Binder mutations at the surface of a fission yeast M20 peptidase domain protein

The target is peptidase M20 domain-containing protein C757.05c from Schizosaccharomyces pombe: GPLNFGYLSWGQHSILEQDSVQLISHQSLLPAGDNLISLHKSLVEIESLGGNEVNVSDFLKSYLESKGLTVELQRVSSNPTVRDNVYAYLGSQRNTKVVLTSHIDTVNPFLPYYIEGDKIHGRGSCDAKSSVAAQIFAMLELMSEGKVQEGDLSLLFVVGEEIDGIGMKTVANKLNADWEVAIFGEPTENKLGVGHKGNFRFDVYAHGKACHSGYPQEGFSAIEFLLRQCVKLMDTDLPKSKLLGPSTINIGTIEGGAAANILAAEAKAEVFIRVAEDIETIRDIAEDLFDTEHSEIKVIQYSPPQYLDYDIPGMDTVVLAYATDIPYLSDRKMKIYLFGPGSIREAHGPNEYVTFSQLFEGLNGYKRMVMYNLR

The starting design is an 89-residue minibinder: DKVEIEVTYNGRTYEYYFETPEHAIRFIKMLLRRIAKRGAKEVTITVTSEDPEELERLAEEIKEALEKLGYKSVEITVEGNKVTITAKE

Folding the sequences together gives this model.
């Protein structure tokens, strides 16, 4: 059933006795109304669709300051709306050994907060306000346990991850803070992401010379040329990665021609390669096949694969199919982890949710990852 | 028969994995031509295989490919189940 925070409002034993037990027994219980679940609720209830993040940034500044942290708002843009990243740390030491980071924007549309059974619903409840809440409470609990000090740990929350990446791009260029370890929050089902493949998307435009199909020597078929080159691409041994698996090719669309009795003067394909390794060589291959006297290539997306650290004992791992903001920091000399509550499969859909157990397991996972890296 | 190959050139290192030595050889020969065309003055290739005869054969094919591409100094170092080939212009 639903959690009862009068448990801490109340509840149980030995621990939380709200309607009875836990709340009263020793005043050692979590404060009613300020705990992982209540923070998560506050975050989810604040609409922060991409491009409209200011209210959640302002909330985080006030909340984190109330917990004794130094907070910087990093202005990303002012027009049409104010958009601020949030950077928080203990004392005055802005450079920390570890940073916990996640994004505070959500995809469209807004979905209201509600609890159903063990599920917490709402837009951003999984992606990525679950990570934001769990990261914050990981830091707060480690502080109260005396396990982190000034210079050990910081929090970084960015705008725009789901739309333009401008938040993390601004961090990379202008925040001027140094870290040895970054732990990125995204839905990984509380497993360590080992990496994700890159994306190489391009269009091919093939050009021919129309003529009656009975006299093909008088023309040049754009469709036939394009089909042959696409088959050559699909037959090419593309790089594989031991960790990320094979590069894959999808010819997503192919079109051309005017009629069955006419050689096609024009043809087009849309190609998407999921890159496991060596995007530069894959691009050379594509250009050799398609940047010719009969065709040209238009690059739409070109991002290399990302490899991550996953050296924490006893944690399960996963290869991820989705992209993150990590590449904006990938050229820095530091360890980079990816980890967070919930499943991407639920995250962008109409029924987004995270479970209570996923949130608490995520909190404990972040604490474990921080302590491992502070050793 | 699985083969791991690491290639370093122009300050960057790439790691490749192949299910068979035949796939490894086809890919690496194509890659070396592209690296040479890009003007790389030095390339280092490390091949890992659990089959010593395959490792030796792959190393010789890589050395031959590098020599045909015009690299004048091609050195091979063997360390257990790994062979490192370093080629210089």
């Amino acid at each position: 059933g639903p959690l009862n925070f009068g448990y801490l409002s109340w509840g149980q034993h030995s621990i939380l006795e709200q309607d009875s037990v836990q709340l009263i027994s020793h005043q050692s219980l979590l404060p009613a109304g300020d705990n992982l679940i209540s923070l998560h609720k506050s975050l989810v209830e604040i609409e922060s669709l991409g491009g409209n993040e200011v209210n959640v940034s302002d909330f985080l500044k006030s909340y984190l300051e109330s917990k004794g942290l130094t907070v910087e708002l990093q202005r990303v843009s002012s027009n049409p709306t104010v958009r601020d990243n949030v950077y928080a740390y203990l004392g005055s030491q802005r450079n920390t050994k570890v940073v916990l980071t996640s994004h505070i924007d959500t995809v469209n549309p807004f979905l209201p907060y509600y609890i159903e059974g063990d599920k917490i619903h709402g837009r951003g409840s999984c992606d990525a306000k679950s990570s934001v809440a769990a990261q914050i409470f990981a830091m707060l609990e480690l502080m109260s346990e005396g396990k982190v000090q000034e210079g050990d740990l910081s929090l970084l929350f960015v705008v725009g991850e789901e739309i333009d990446g401008i938040g993390m791009k601004t961090v990379a260029n202008k925040l001027n803070a140094d870290w040895e370890v970054a732990i990125f929050g995204e839905p990984t089902e509380n497993k360590l992401g080992v990496g994700h493949k890159g994306n190489f998307r391009f269009d091919v435009y093939a050009h021919g010379k129309a003529c009656h199909s009975g006299y093909p020597q008088e023309g040049f078929s754009a469709i036939e040329f394009l089909l042959r080159q696409c088959v050559k691409l699909m037959d090419t041994d593309l790089p594989k990665s031991k960790l990320l698996g094979p590069s894959t090719i999808n010819i997503g669309t192919i079109e051309g021609g005017a009629a069955a009795n006419i050689l096609a003067a024009e043809a087009k394909a849309e190609v998407f390669i999921r890159v496991a390794e060596d995007i530069e060589t894959i691009r050379d291959i594509a250009e050799d096949l398609f940047d010719t006297e009969h065709s040209e290539i238009k690059v739409i997306q070109y991002s290399p694969p990302q490899y991550l650290d996953y050296d924490i004992p006893g944690m399960d791992t996963v290869v991820l199919a989705y992209a993150t903001d990590i590449p904006y920091l990938s050229d820095r000399k530091m360890k980079i982890y990816l980890f967070g509550p919930g499943s991407i499969r639920e995250a962008h859909g109409p029924n987004e949710y995270v479970t209570f157990s996923q949130l608490f397991e995520g909190l404990n996972g972040y604490k474990r990852m921080v302590m491992y890296n502070l050793r | 028969d699985k083969v791991e190959i690491e290639v370093t050139y122009n300050g960057r290192t790439y790691e490749y994995y192949f299910e068979t030595p035949e796939h490894a050889i086809r890919f690496i020969k194509m890659l070396l031509r592209r690296i040479a065309k890009r003007g790389a003055k030095e390339v280092t290739i490390t091949v890992t295989s659990e089959d010593p005869e395959e490792l030796e054969r792959l190393a010789e094919e890589i050395k031959e490919a590098l020599e045909k591409l015009g690299y004048k100094s091609v050195e091979i170092t063997v360390e257990g189940n790994k062979v490192t080939i370093t080629a210089k212009e």

The site on the target is largely acidic. One stretch runs from D235 through T236, D237, L238 and P239 to K240 and K242. Another begins with the loop residues E277 and D278 and enters a helix, where the nonpolar I285 and L289 lie among E280, T281, D284 and D288. All structures and binding effects described here are computed, not measured.

Each candidate is made from the working design, the best so far, and compared with it. Initially this is the starting design, which has no reliable placement on the target.

The first candidate changes H to M at position 23 and M to F at position 30, both in the binder's first helix. It is predicted to bind more weakly. It too lacks a dependable pose, so contacts cannot explain the result.

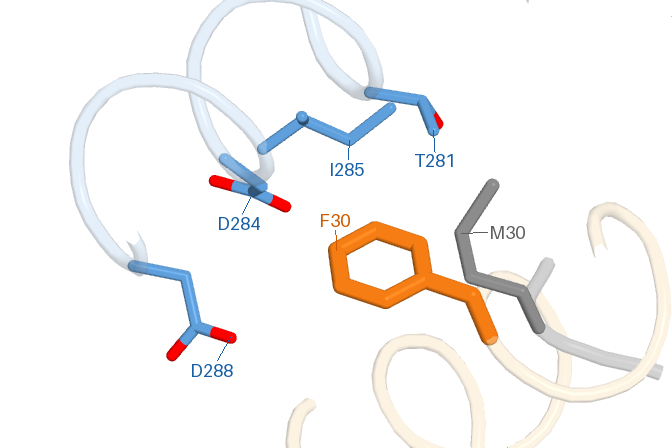
M to F at position 30, with the old side chain in gray, the new one in orange, and target residues T281, D284, I285 and D288 in blue. Here and below, any dashes link polar atoms that lie close in one sampled model; the description keeps to bonds found in a majority of the models.

The next pairs Y to W at position 16, in the binder's second strand, with H to K at position 23. Predicted affinity is lower, and the binder's placement remains uncertain.

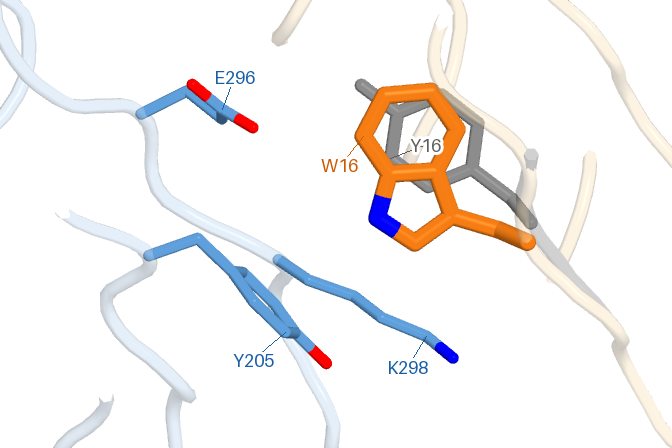
Y to W at position 16 with target Y205, E296 and K298, the old binder overlaid on the new pose.

Combining H to K at position 23 with R to M at position 34, further along the first helix, is expected to hurt. Again there is no trustworthy interface to interpret.

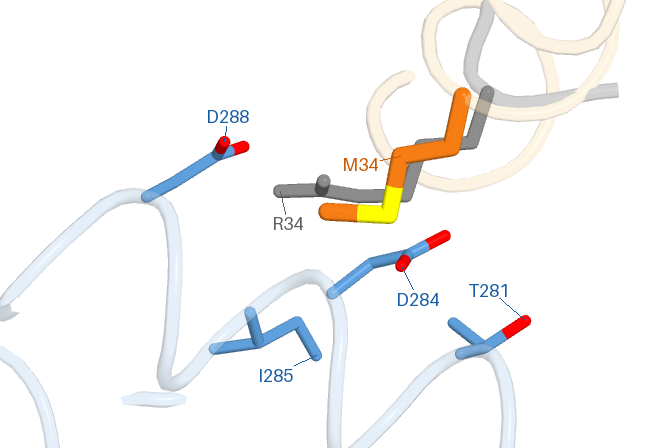
R to M at position 34 with target T281, D284, I285 and D288.

R to Y at position 12, in the second strand, together with H to K at position 23 gives a poorer predicted binder, still without a settled pose. The starting sequence remains the working design.

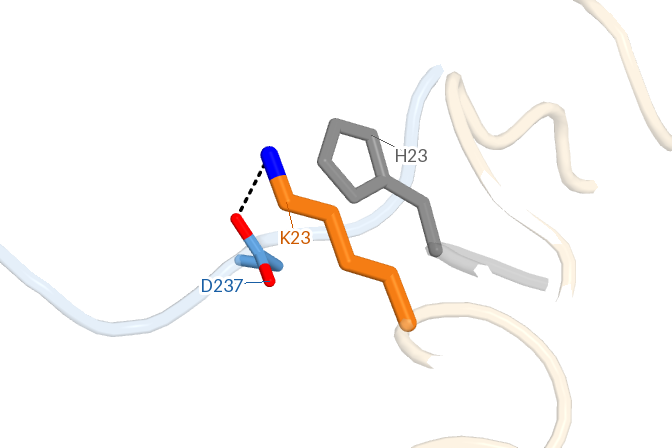
H to K at position 23 with target D237.

Another candidate changes R to W at position 26 and M to I at position 30, one helical turn apart. The modelled interface improves greatly, and a defined pose emerges. The binder's W26 rests against target K232, I285 and L289 and hydrogen bonds to D288, while its I30 lies against target D284, I285 and D288. The pair probably gives the helix a hydrophobic face that covers the nonpolar part of the site, although their separate shares are unknown. Both mutations are carried forward.

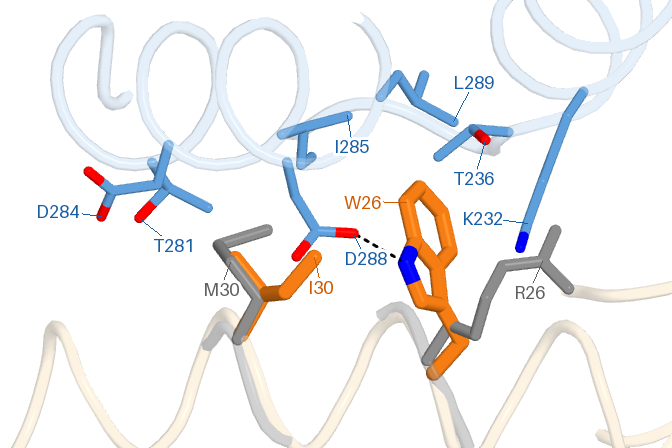
R to W at position 26 and M to I at position 30 with target K232, T236, T281, D284, I285, D288 and L289, the old binder overlaid on the new pose.

From this working design, a candidate takes K to E at position 2, in a loop, with E to R at position 22 and H to K at position 23 in the helix. Predicted affinity is probably lower. The binder's H23 touches target K232, D235 and T236 and hydrogen bonds to T236, whereas K23 touches D235 and D237 and forms a backbone hydrogen bond with D237. Binder E2 gains a salt bridge to target K240, and R22 makes no lasting contact. The pose shifts, gaining hydrogen bonds from binder Y16 and Y17 but losing contacts from R12, Y14 and E15. This exchange points to no single cause, and the candidate is set aside.

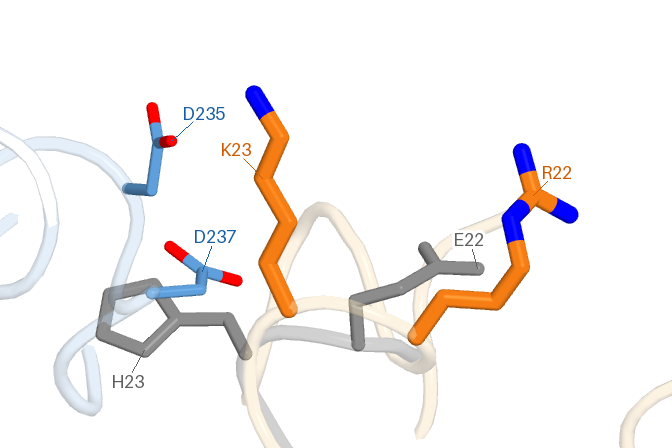
H to K at position 23 and E to R at position 22 with target D235 and D237, the old binder overlaid on the new pose.

With H to K at position 23 and W to R at position 26, the binder is predicted to bind far more weakly. The defined pose disappears, and with it the ring's contacts with target I285 and L289. Since the previous candidate holds a pose with K23, losing the tryptophan is the likelier cause. Neither mutation is kept.

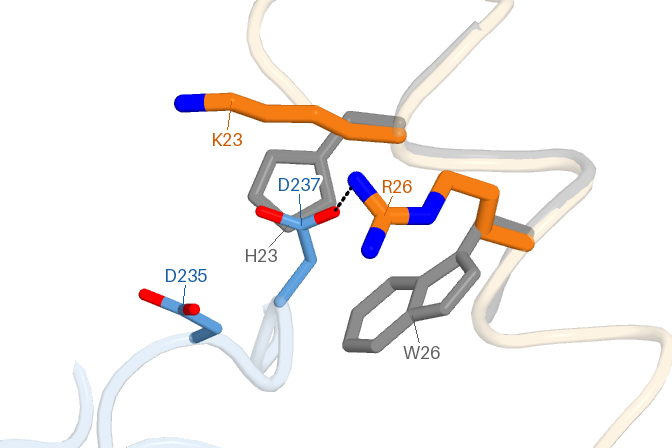
W to R at position 26 and H to K at position 23 with target D235 and D237, the old binder overlaid on the new pose.

The next candidate repeats H to K at position 23 and W to R at position 26 and adds I to Y at position 30. The modelled interface deteriorates sharply relative to the working design. With the tyrosine there is a defined, though shifted, pose: binder Y30 lies against target T281 and I285 and hydrogen bonds to D288 and the I285 backbone. Binder K23 touches target D237, and R26 forms a salt bridge with it. That charge pair seems a poor substitute for a large ring over I285 and L289, and the working design stands.

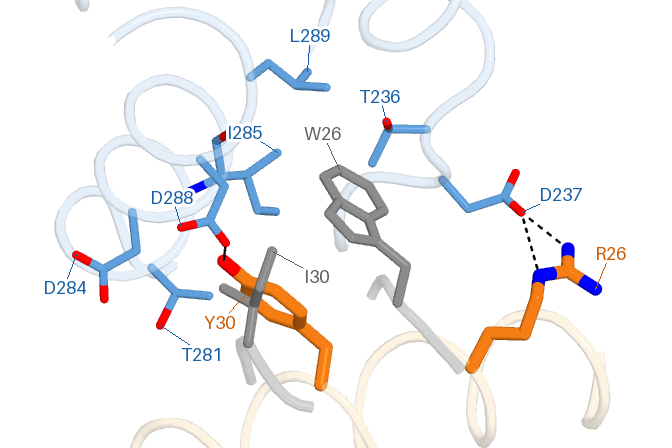
I to Y at position 30 and W to R at position 26 with target T236, D237, T281, D284, I285, D288 and L289.

Five mutations then come together: K to E at position 2, Y to R at position 14, H to K at position 23, A to S at position 24 and K to R at position 37. This candidate is predicted to bind more tightly. On the second strand, where Y14 leans on target E277, R14 forms salt bridges with E277 and D278. Binder E2 pairs with target K240, and K23 trades the histidine's bond to T236 for a backbone bond to D237. In the helix, S24 only grazes target D237, and R37 has no persistent partner.

The pose also shifts, so that binder Y16 bonds to target D278 and Y17 to the K240 backbone, while binder R12 loses its salt bridge. Because E2 and K23 also occur in a probably poorer candidate, their value may depend on context. No single mutation can take the credit, and all five enter the working design.

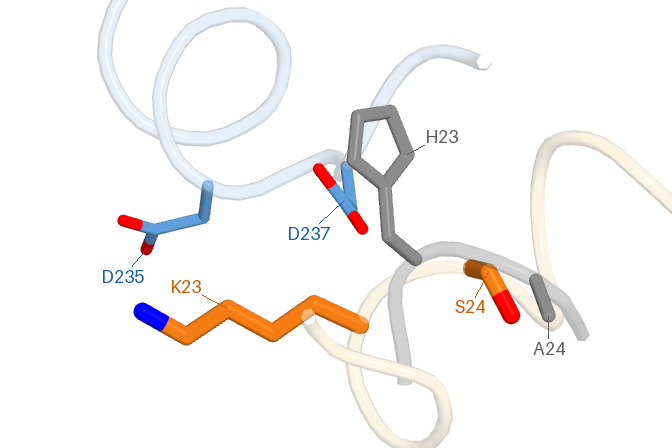
H to K at position 23 and A to S at position 24 with target D235 and D237, the old binder overlaid on the new pose.

Changing E to Y at position 2, K to H at position 23 and W to H at position 26 yields a much poorer predicted binder. Binder Y2 hydrogen bonds to target K240 in place of the salt bridge, while H23 keeps the lysine's contacts with D237. Where W26 covers target T236, I285 and L289, the smaller, more polar H26 bonds to T236 and touches L289 but misses I285. Binder R34 also loses its salt bridge to target E280. Reduced nonpolar cover and lost charge pairs may both contribute, and the candidate is dropped.

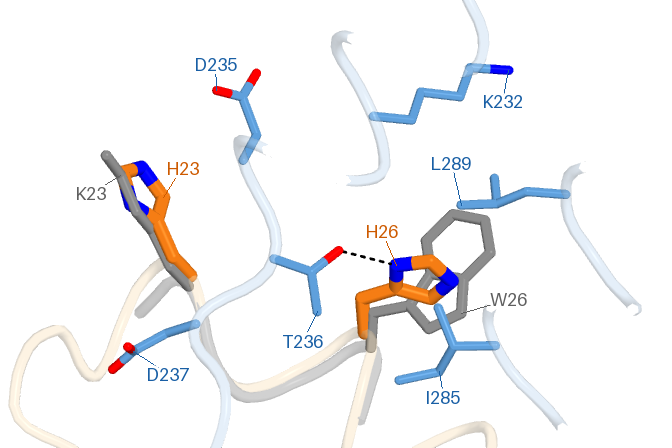
W to H at position 26 and K to H at position 23 with target K232, D235, T236, D237, I285 and L289.

The next candidate carries R to E at position 12, E to T at position 15, E to R at position 22 and W to Y at position 26. Predicted affinity is higher. Binder Y26 covers target T236, I285 and L289 as the tryptophan does, and adds a hydrogen bond to D288, which binder I30 now touches again. Tyrosine plausibly suits a nonpolar patch with an acidic rim. The other three positions have no stable contact before or after, but indirect effects cannot be excluded. All four mutations are carried forward.

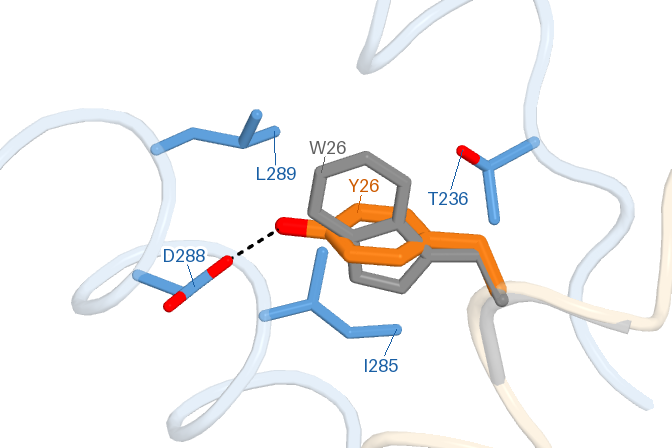
W to Y at position 26 with target T236, I285, D288 and L289.

R to Y at position 14, made alone, leaves predicted affinity about the same. The salt bridges to target E277 and D278 vanish, and the tyrosine finds no lasting partner, which suggests that these bridges add little here, perhaps because water competes for the charges. The working design keeps R14.

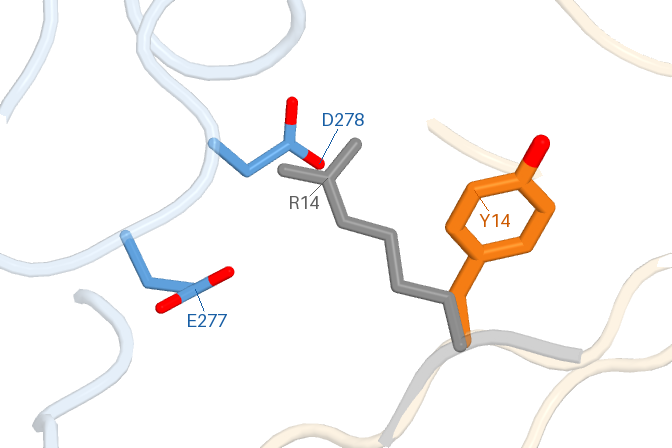
R to Y at position 14 with target E277 and D278.

Y to R at position 16 is expected neither to help nor to hurt appreciably. The tyrosine lies against target P239, E277 and D278 and hydrogen bonds to D278. The arginine contacts only D278, forming a salt bridge, while binder R14 and R34 lose theirs to that residue. The new charge pair appears merely to replace existing ones, and Y16 stays.

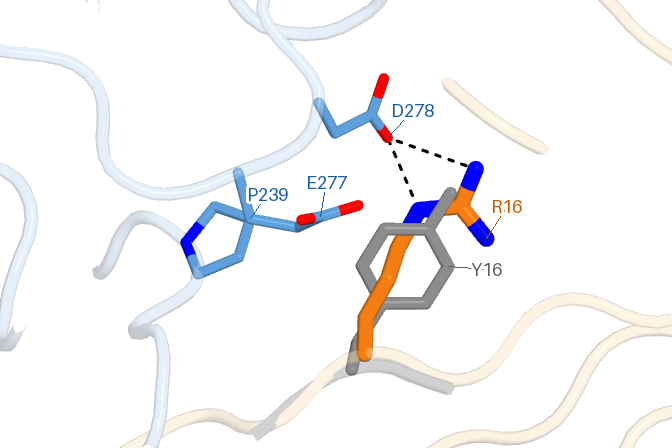
Y to R at position 16 with target P239, E277 and D278.

R to Y at position 14 with T to W at position 15 gives a comparable predicted binder. The bridges from position 14 are lost again, and neither ring engages the target steadily, so the added bulk at position 15 seems to go unused. The working design is unchanged.

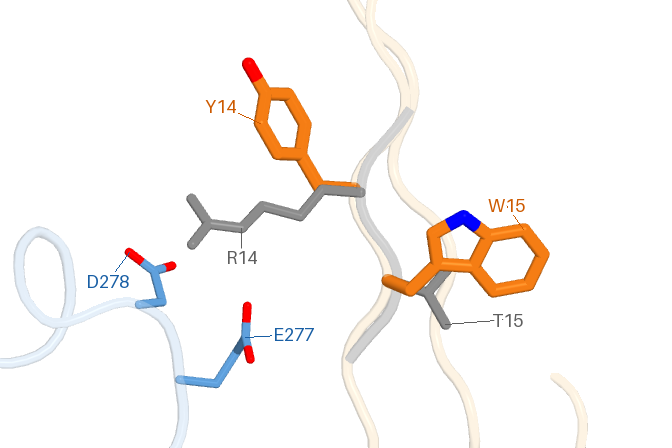
R to Y at position 14 and T to W at position 15 with target E277 and D278.

The best design overall is the candidate that introduces E12, T15, R22 and Y26. It is a far better predicted binder than the start, with a confidently modelled interface.

Its sequence is: DEVEIEVTYNGETRTYYFETPRKSIYFIKILLRRIARRGAKEVTITVTSEDPEELERLAEEIKEALEKLGYKSVEITVEGNKVTITAKE

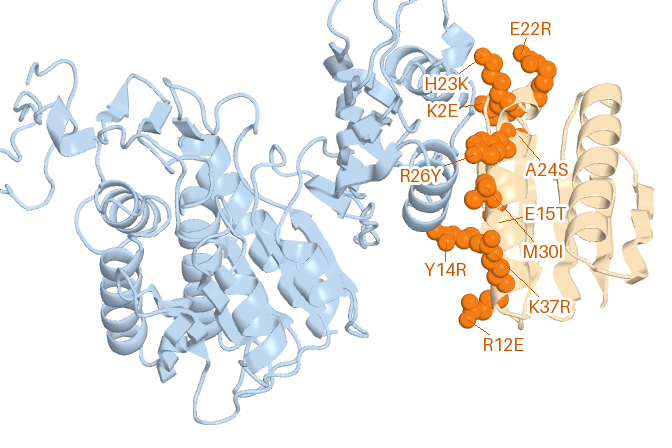
The final complex, with the target in pale blue, the binder in pale orange, and side chains that differ from the start as orange spheres.

For this target, the predictions favor a binder helix with a large aromatic residue at position 26, tyrosine in the best design, over target T236, I285 and L289. Nonpolar I30 and F27 on the binder extend that cover to target T281, while R33, R34 and R38 meet the surrounding acidic residues. Along the target's D237 to K242 loop, binder Y16, Y17 and F18 supply packing, positions 17, 19, 20 and 23 make hydrogen bonds involving the backbone, and acidic E2 and E19 pair with target K240. Many of these roles rest on the model alone, without a mutation that isolates them.

The predictions disfavor arginine or histidine at position 26, although each is introduced only alongside other mutations. They accept either arginine or tyrosine at position 14 or 16 and show no gain from tryptophan at position 15. Overall, they favor covering the nonpolar patch at I285 and L289 over adding salt bridges at E277 and D278.